Substitutions in a minibinder against an Enterobacterales DUF3574 domain-containing protein

The surface that the binder covers on this DUF3574 domain-containing protein from Enterobacterales comprises a proline-rich loop, part of a β-sheet, and a short loop leading into a helix. The binder is a 76-residue minibinder whose main elements are three strands and a helix.

Target sequence: MSRVSSLPLILSLLLVGCQSPSPSSPSYPPSTRPVPVCAGGEVMMQTTLWFGLSKPQGGNVSALDWMNFVDKEVTPRFRSGLSVYDAQGQWLGENGQLAREKSKALVLIYQFDSDSNSRVEALRARYKKQFGQESVMRVDTPACISF

Starting binder: QKKKNKEQLLGFAEIPYKDKDGKDDGIAAIGLKAYKDEKTVKPEVNIPKDASEEVKKEIEKLKKEKEEKYKDYFKQ

A model of the two together, with the target as the first chain:
Amino acid sequence: MSRVSSLPLILSLLLVGCQSPSPSSPSYPPSTRPVPVCAGGEVMMQTTLWFGLSKPQGGNVSALDWMNFVDKEVTPRFRSGLSVYDAQGQWLGENGQLAREKSKALVLIYQFDSDSNSRVEALRARYKKQFGQESVMRVDTPACISF
Amino acid sequence: QKKKNKEQLLGFAEIPYKDKDGKDDGIAAIGLKAYKDEKTVKPEVNIPKDASEEVKKEIEKLKKEKEEKYKDYFKQ
């Protein structure tokens, strides 16, 4: 039974958890998050992608460039439809400077399946490459969808 | 007509990851789906082809854990 109950200082060091996620450390709940229970309609994914319209080398993504991106990249991957909203983002940069950027919010409604995530990620990757963007923000929400 | 769908999403998770330079390299997703005609629940996982072997192994481990946890979903 012999207890040496005098090592609280070592255990207190274990309370400092790692807060920064690493590229190889997945961060998701152990039991997957539940989705809504739908009285009508069905559960589908609602994904919003936020595309910045400022180019790093100067200038903007033109209305024609945007229309071509949607027509050639988005619609073929999401044939059931899409919605686009004009938006304006604002944030503080790493140096604390205020940044503003006009953007497009693209809303996609789709069935989650073995291919759907690849199609979403392809849109993010192709936009970044085509317009030199560093990131495309993605928000996923499971939702009850009725048509 | 919705009952003609043989599958239903029960839950999901996103797994963001970064490349070796610390830059955003994509998002893997895990969807937990029930397949009513087969009476099974399966995780569906998309693994980006550029994911490291360590990330791929972690995702496969989690996939197998979920498959085992929910193998009897329709028996209850």

Structures and outcomes alike are computed rather than measured, with each effect resting on a prediction model's score for the interface. Every substitution is in the binder, and each trial is compared with the template, the best design so far. The first template is the starting binder, which the model cannot place on the target with confidence.

Trial 1. L9M+K18M, both in the first strand, is inferior by the score. The flexible, nonpolar methionine replaces a branched leucine and a charged lysine. Neither design has a reliable pose, so contacts cannot explain the decline.

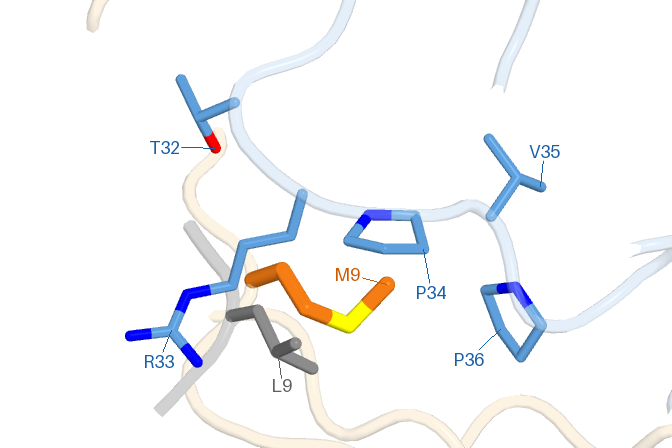
L9M near target Thr32 to Pro36, with the old binder laid onto the new pose; the old side chain is gray, the new one orange and target residues blue. The close-ups each come from a single predicted structure, whose polar contacts are dashed; the text goes by what most predictions agree on, which may be fewer bonds.

Trial 2. L10K, also in the first strand, is inferior to the template. It puts a positive charge in place of a hydrophobic side chain, but the binder's placement remains too uncertain to identify a partner for either.

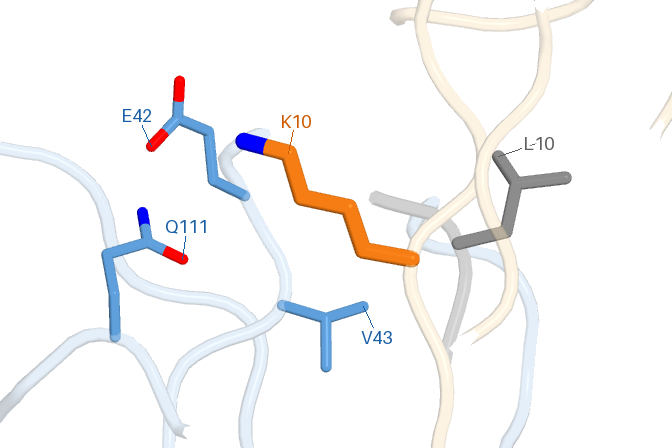
L10K near target Glu42, Val43 and Gln111, with the old binder overlaid on the new pose.

Trial 3. E14Y+I15V gives an inferior score. Along the first strand, an acid becomes aromatic and an isoleucine loses a carbon. No dependable contacts emerge, and the two effects cannot be separated.

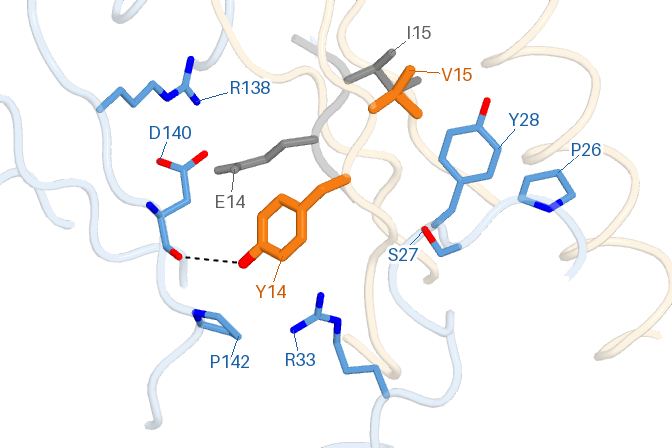
E14Y+I15V with target residues including Tyr28, Arg33, Arg138 and Asp140.

Trial 4. With A28M, in the second strand, the design is inferior by the score. Methionine needs more room than alanine, although without a trustworthy pose there is no evidence of a clash with the target.

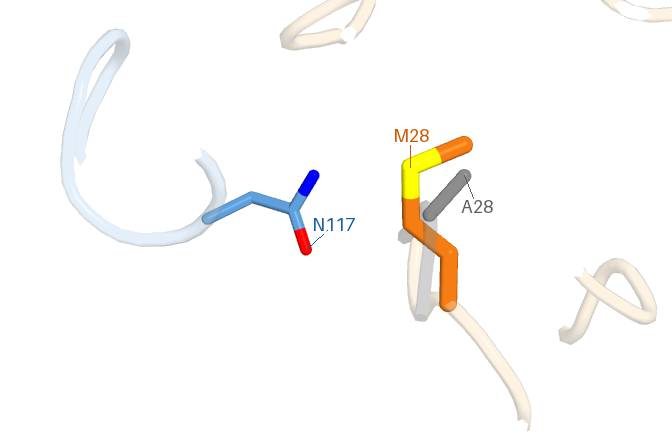
A28M near target Asn117, with the old binder overlaid on the new pose.

Trial 5. K18Q is about level with the template and is not kept. Exchanging this first-strand charge for a neutral amide leaves the pose unresolved, and suggests that the charge matters little in this background.

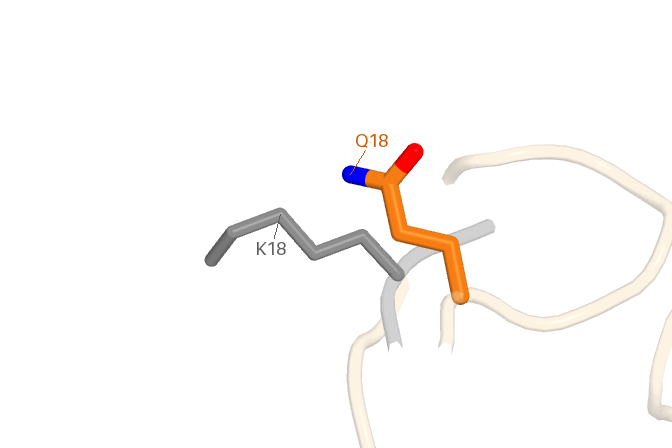
K18Q with the old binder overlaid on the new pose and no target residue close enough to draw.

Trial 6. A13Y+V55Y leaves the score essentially unchanged, and the template stays. Added aromatic rings in the first strand and the helix do not bring about a well-defined interface.

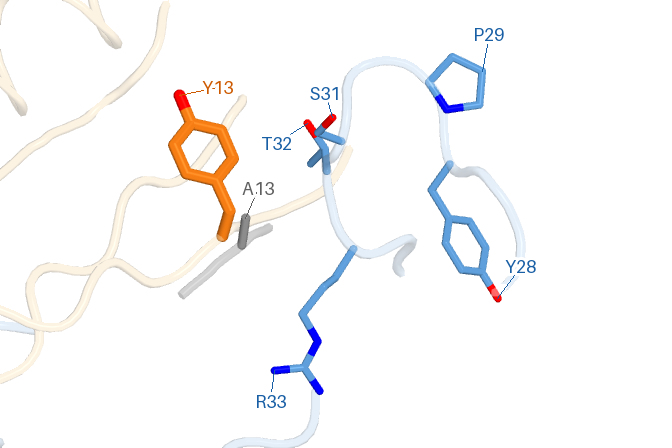
A13Y with target Tyr28, Pro29, Ser31, Thr32 and Arg33.

Trial 7. I27T, in the second strand, is comparable to the template by the score and is set aside. Threonine keeps the β-branching of isoleucine while adding a hydroxyl, but neither residue has contacts that can be assigned with confidence.

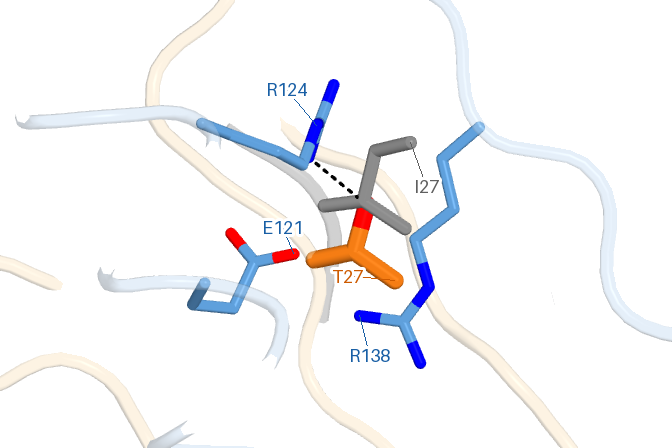
I27T with target Glu121, Arg124 and Arg138.

Trial 8. For F12E, in the first strand, the score is inferior. A carboxylate replaces the aromatic ring. The loss of hydrophobic surface may be responsible, though the pose is uncertain both before and after.

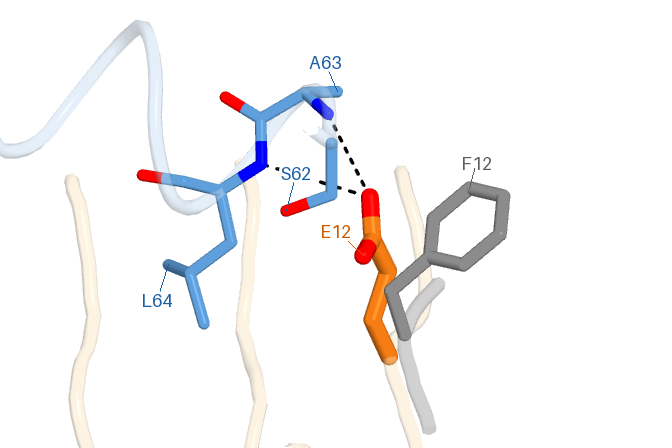
F12E near target Ser62, Ala63 and Leu64, with the old binder overlaid on the new pose.

Trial 9. A29W proves inferior by the score. Tryptophan adds considerable bulk to the second strand and may be hard to accommodate, but no reliable structure is available to test that idea.

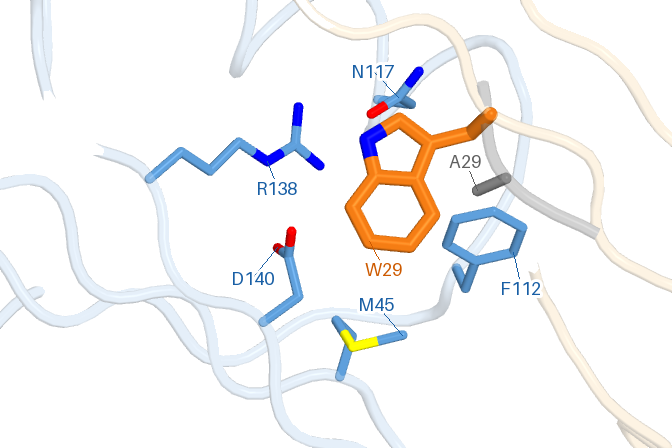
A29W with target Met45, Phe112, Asn117, Arg138 and Asp140.

Trial 10. F12D+A29R, which puts charges into the first and second strands, is inferior to the template. The binder again lacks a settled placement. The result agrees with trials 8 and 9 at these positions, without showing which substitution does the harm.

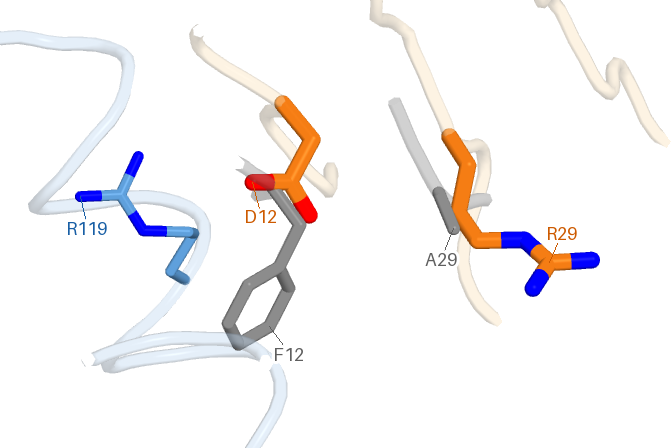
F12D+A29R near target Arg119, with the old binder overlaid on the new pose.

Trial 11. F12L scores about the same as the template and is not carried forward. It does, however, yield a confident pose where there was none. Binder Leu12 forms a backbone-to-backbone hydrogen bond with target Arg33 and rests against target Met45 and Phe112. These nonpolar neighbours could explain why leucine is tolerated where the acidic variants fare poorly.

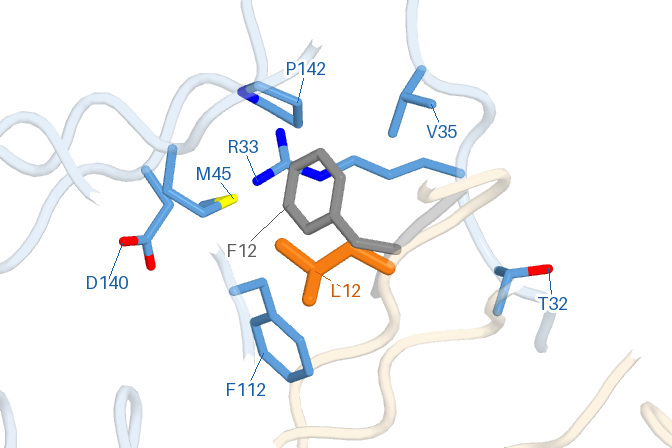
F12L with target residues including Arg33, Val35, Met45 and Phe112.

Trial 12. L10N+F12L is inferior by the score. The pose obtained with F12L alone does not recur, which implicates the asparagine. Together with L10K, this suggests that binder position 10 prefers leucine to a polar side chain, for reasons the contacts do not reveal.

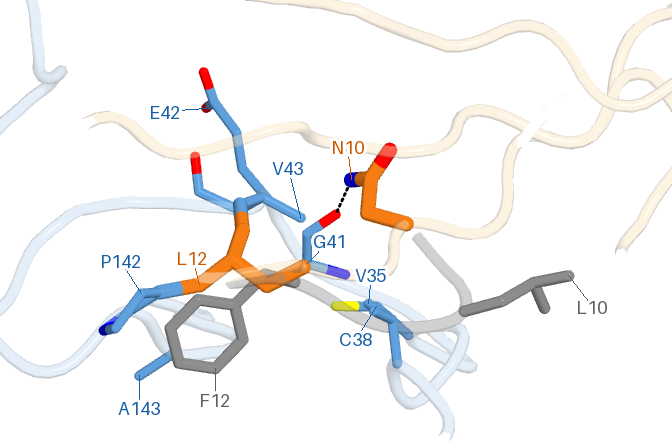
L10N+F12L near target Val35, Val43 and Pro142, with the old binder overlaid on the new pose.

Trial 13. G31K+S52Q, in the second strand and a loop respectively, returns an inferior score. Both introduce longer polar side chains. With the placement still in doubt, neither can be tied to a target residue or singled out as the cause.

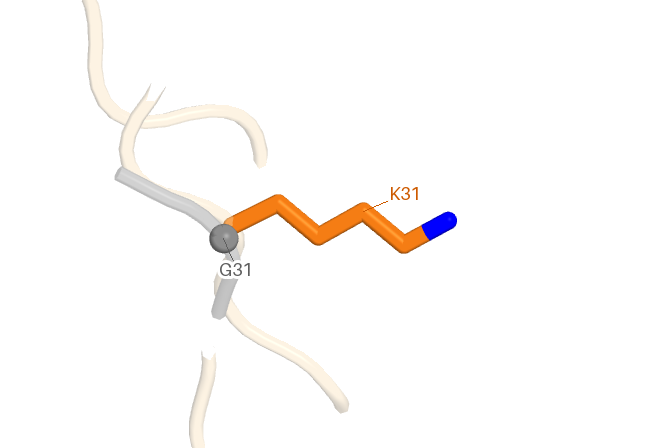
G31K with the old binder overlaid on the new pose and no target residue close enough to draw.

Trial 14. E44V, in the third strand, is superior by the score and becomes the template. The design with Glu44 has no reliable pose, whereas binder Val44 lies against Phe112, Asp113 and Ser114 in the target's short loop. Valine favors strand geometry and offers a compact nonpolar surface to the target's phenylalanine. Removing a negative charge beside target Asp113 probably helps as well.

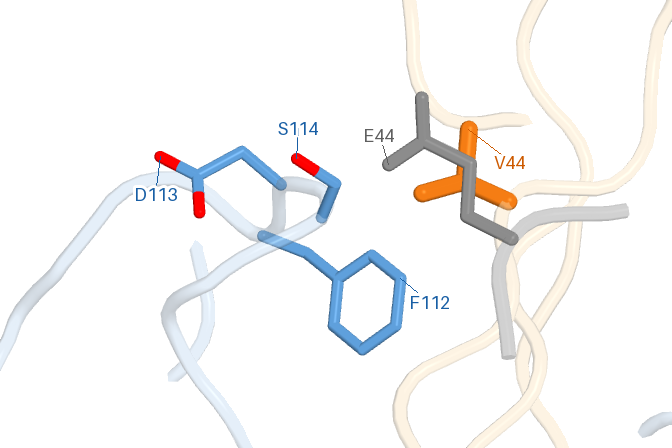
E44V with target Phe112, Asp113 and Ser114.

Trial 15. N46D, further along the third strand, is superior to the template and is carried forward. Binder Asn46 hydrogen-bonds to the backbone of target Ser114 and Ser118 and touches Asn117. Asp46 instead bonds to the target backbone at Asp115, Ser116, Asn117 and Ser118, and to the Ser118 side chain, while its own backbone bonds to Asn117. It also nestles against target Ser114 and Asp115.

The target helix begins at Ser116, and the first turn of a helix exposes backbone NH groups and a partial positive charge. The carboxylate appears to cap this turn better than the neutral amide does. The gain comes despite the loss of salt bridges from binder Glu14 to target Arg33, and from binder Asp24 to target Arg124 and Lys128.

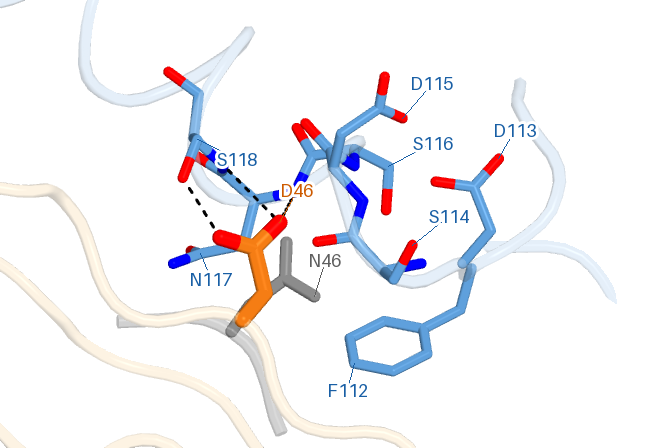
N46D with the target segment from Phe112 to Ser118.

Trial 16. F12Y+K66L gives a superior score, and both substitutions enter the template. In the first strand, Tyr12 retains the phenylalanine's backbone bond to target Arg33 and its packing with Arg33, Met45 and Pro142, and also reaches Val35. In the binder helix, Lys66 only grazes target Thr32, whereas Leu66 sits against it. The pose shifts, bringing binder Glu58 onto target Pro30 and binder Leu62 onto Pro30 and Ser31. Fuller packing around the proline-rich loop is a plausible cause, but neither substitution can be credited alone.

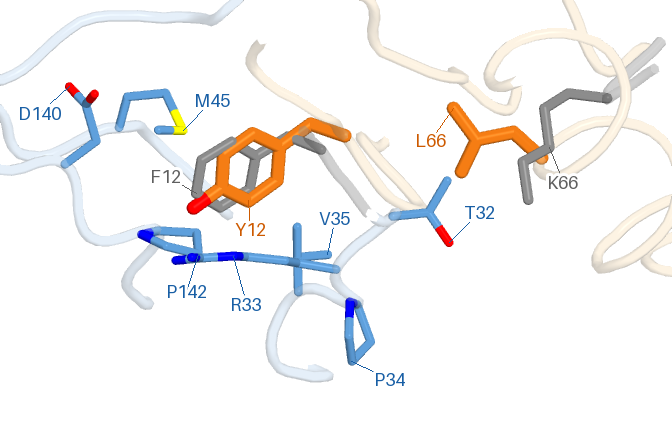
F12Y+K66L with target residues including Thr32, Arg33, Val35, Met45 and Pro142.

Trial 17. V44P+Y70F is far inferior by the score and is discarded. In the template, binder Val44 contacts target Phe112 to Ser114, and Tyr70 in the binder helix just brushes target Pro34. After the change, the model no longer places the binder with confidence. Proline lacks a backbone NH and tends to disrupt strands, making it the likelier cause, although the lost tyrosine hydroxyl may contribute.

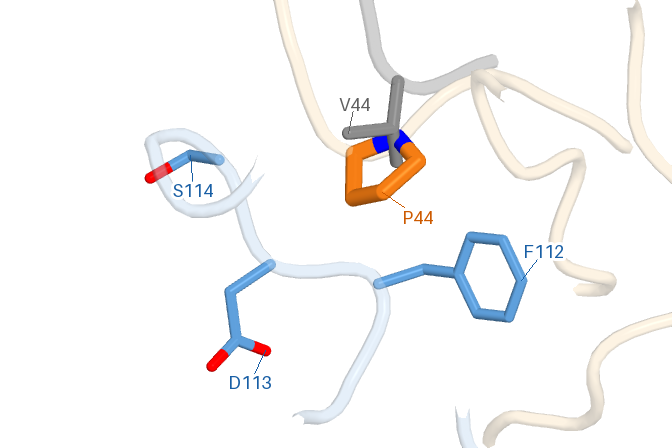
V44P with target Phe112, Asp113 and Ser114.

Trial 18. I27T, now tested on the current template, is inferior by the score and is not kept. Binder Ile27 bonds through its backbone to target Asn117 and Glu121 and packs against Glu121 and Arg138. Thr27 preserves the backbone bonds and the Glu121 packing and adds a hydrogen bond to Glu121, but loses contact with Arg138. Binder Asp24 also regains its salt bridge to target Lys128. The isoleucine's packing seems to be worth more than these polar gains. The neutral result in trial 7 may reflect a template with no established interface to lose.

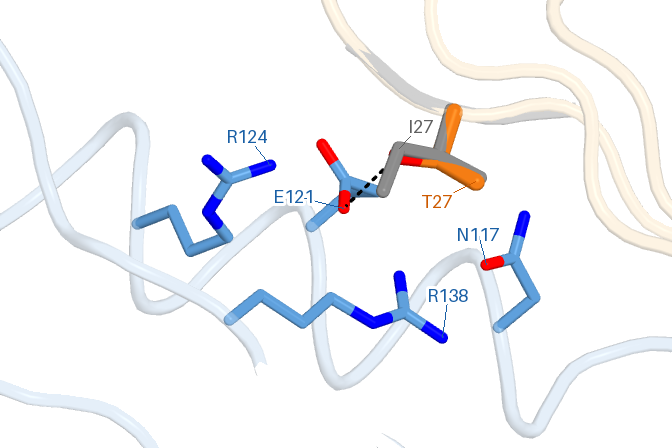
I27T with target Asn117, Glu121, Arg124 and Arg138.

Trial 19. G11D+E14M, both in the first strand, is superior by the score and is adopted. Binder Gly11 has only marginal contact with target Arg33 to Val35, whereas Asp11 hydrogen-bonds to Thr32 and the Arg33 backbone and leans on Pro34. Binder Glu14 forms a salt bridge with target Arg138 but lies against the like-charged Asp140. Met14 gives up the bridge and keeps the Asp140 contact without the repulsion.

Binder Leu62 also loses contact with target Pro30 and Ser31, as does binder Glu65 with target Thr32. The new hydrogen bonds, the relief of repulsion, or both may outweigh these losses; the pair does not distinguish them.

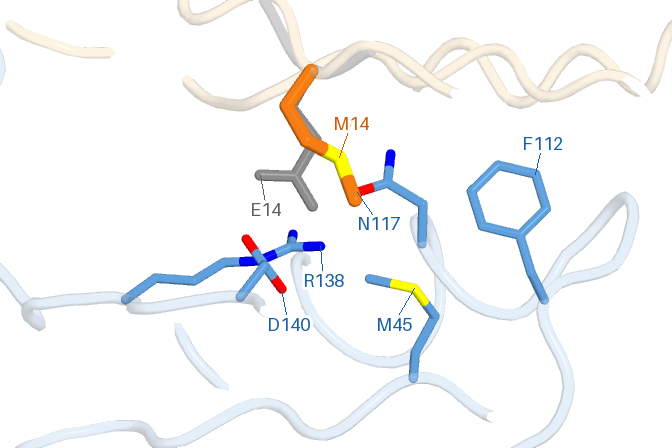
E14M with target Met45, Phe112, Asn117, Arg138 and Asp140.

The best design overall is that of trial 19, carrying G11D+F12Y+E14M+E44V+N46D+K66L. It is far superior to the starting binder by the score and has a confidently predicted interface.

Final binder: QKKKNKEQLLDYAMIPYKDKDGKDDGIAAIGLKAYKDEKTVKPVVDIPKDASEEVKKEIEKLKKELEEKYKDYFKQ

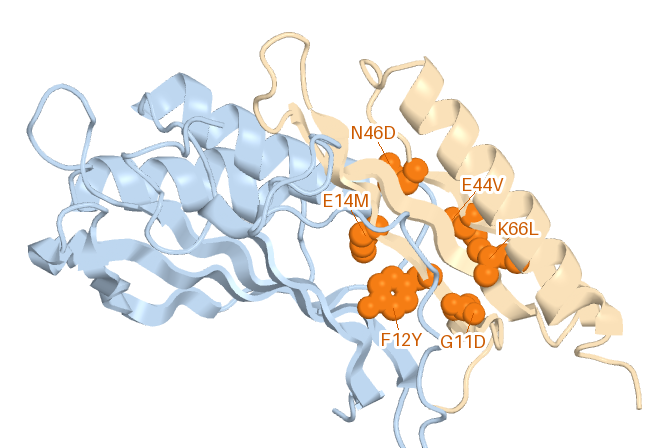
The whole final complex, with the target pale blue, the binder pale orange and side chains that differ from the start as orange spheres.

The predictions favor a binder that engages both the target's proline-rich loop and the start of its helix. At the loop, binder Leu10 and Tyr12 pair their backbones with target Val35 and Arg33. Position 12 suits a sizeable, largely nonpolar side chain facing target Met45, and binder Leu9 covers target Val35 and Phe112. Binder Asp11 supplies hydrogen bonds, Leu66 packs on target Thr32, and Met14 presents a neutral surface to target Asp140. These choices, like Tyr12, gain only as members of pairs, so their individual value is uncertain.

The clearest predicted preferences lie at the other patch: a compact hydrophobic residue at binder position 44 against target Phe112 to Ser114, and an aspartate at 46 to cap the target helix. Nearby, the model favors isoleucine at 27 against target Glu121 and Arg138, and the small alanine at 29 beside target Phe112 and Asn117.

The predictions argue against polar replacements at binder position 10, acids at 12, threonine at 27, added bulk at 28 or 29, and glutamate or probably proline at 44. Salt bridges appear less important on this surface than backbone hydrogen bonds and close packing, since superior designs give them up.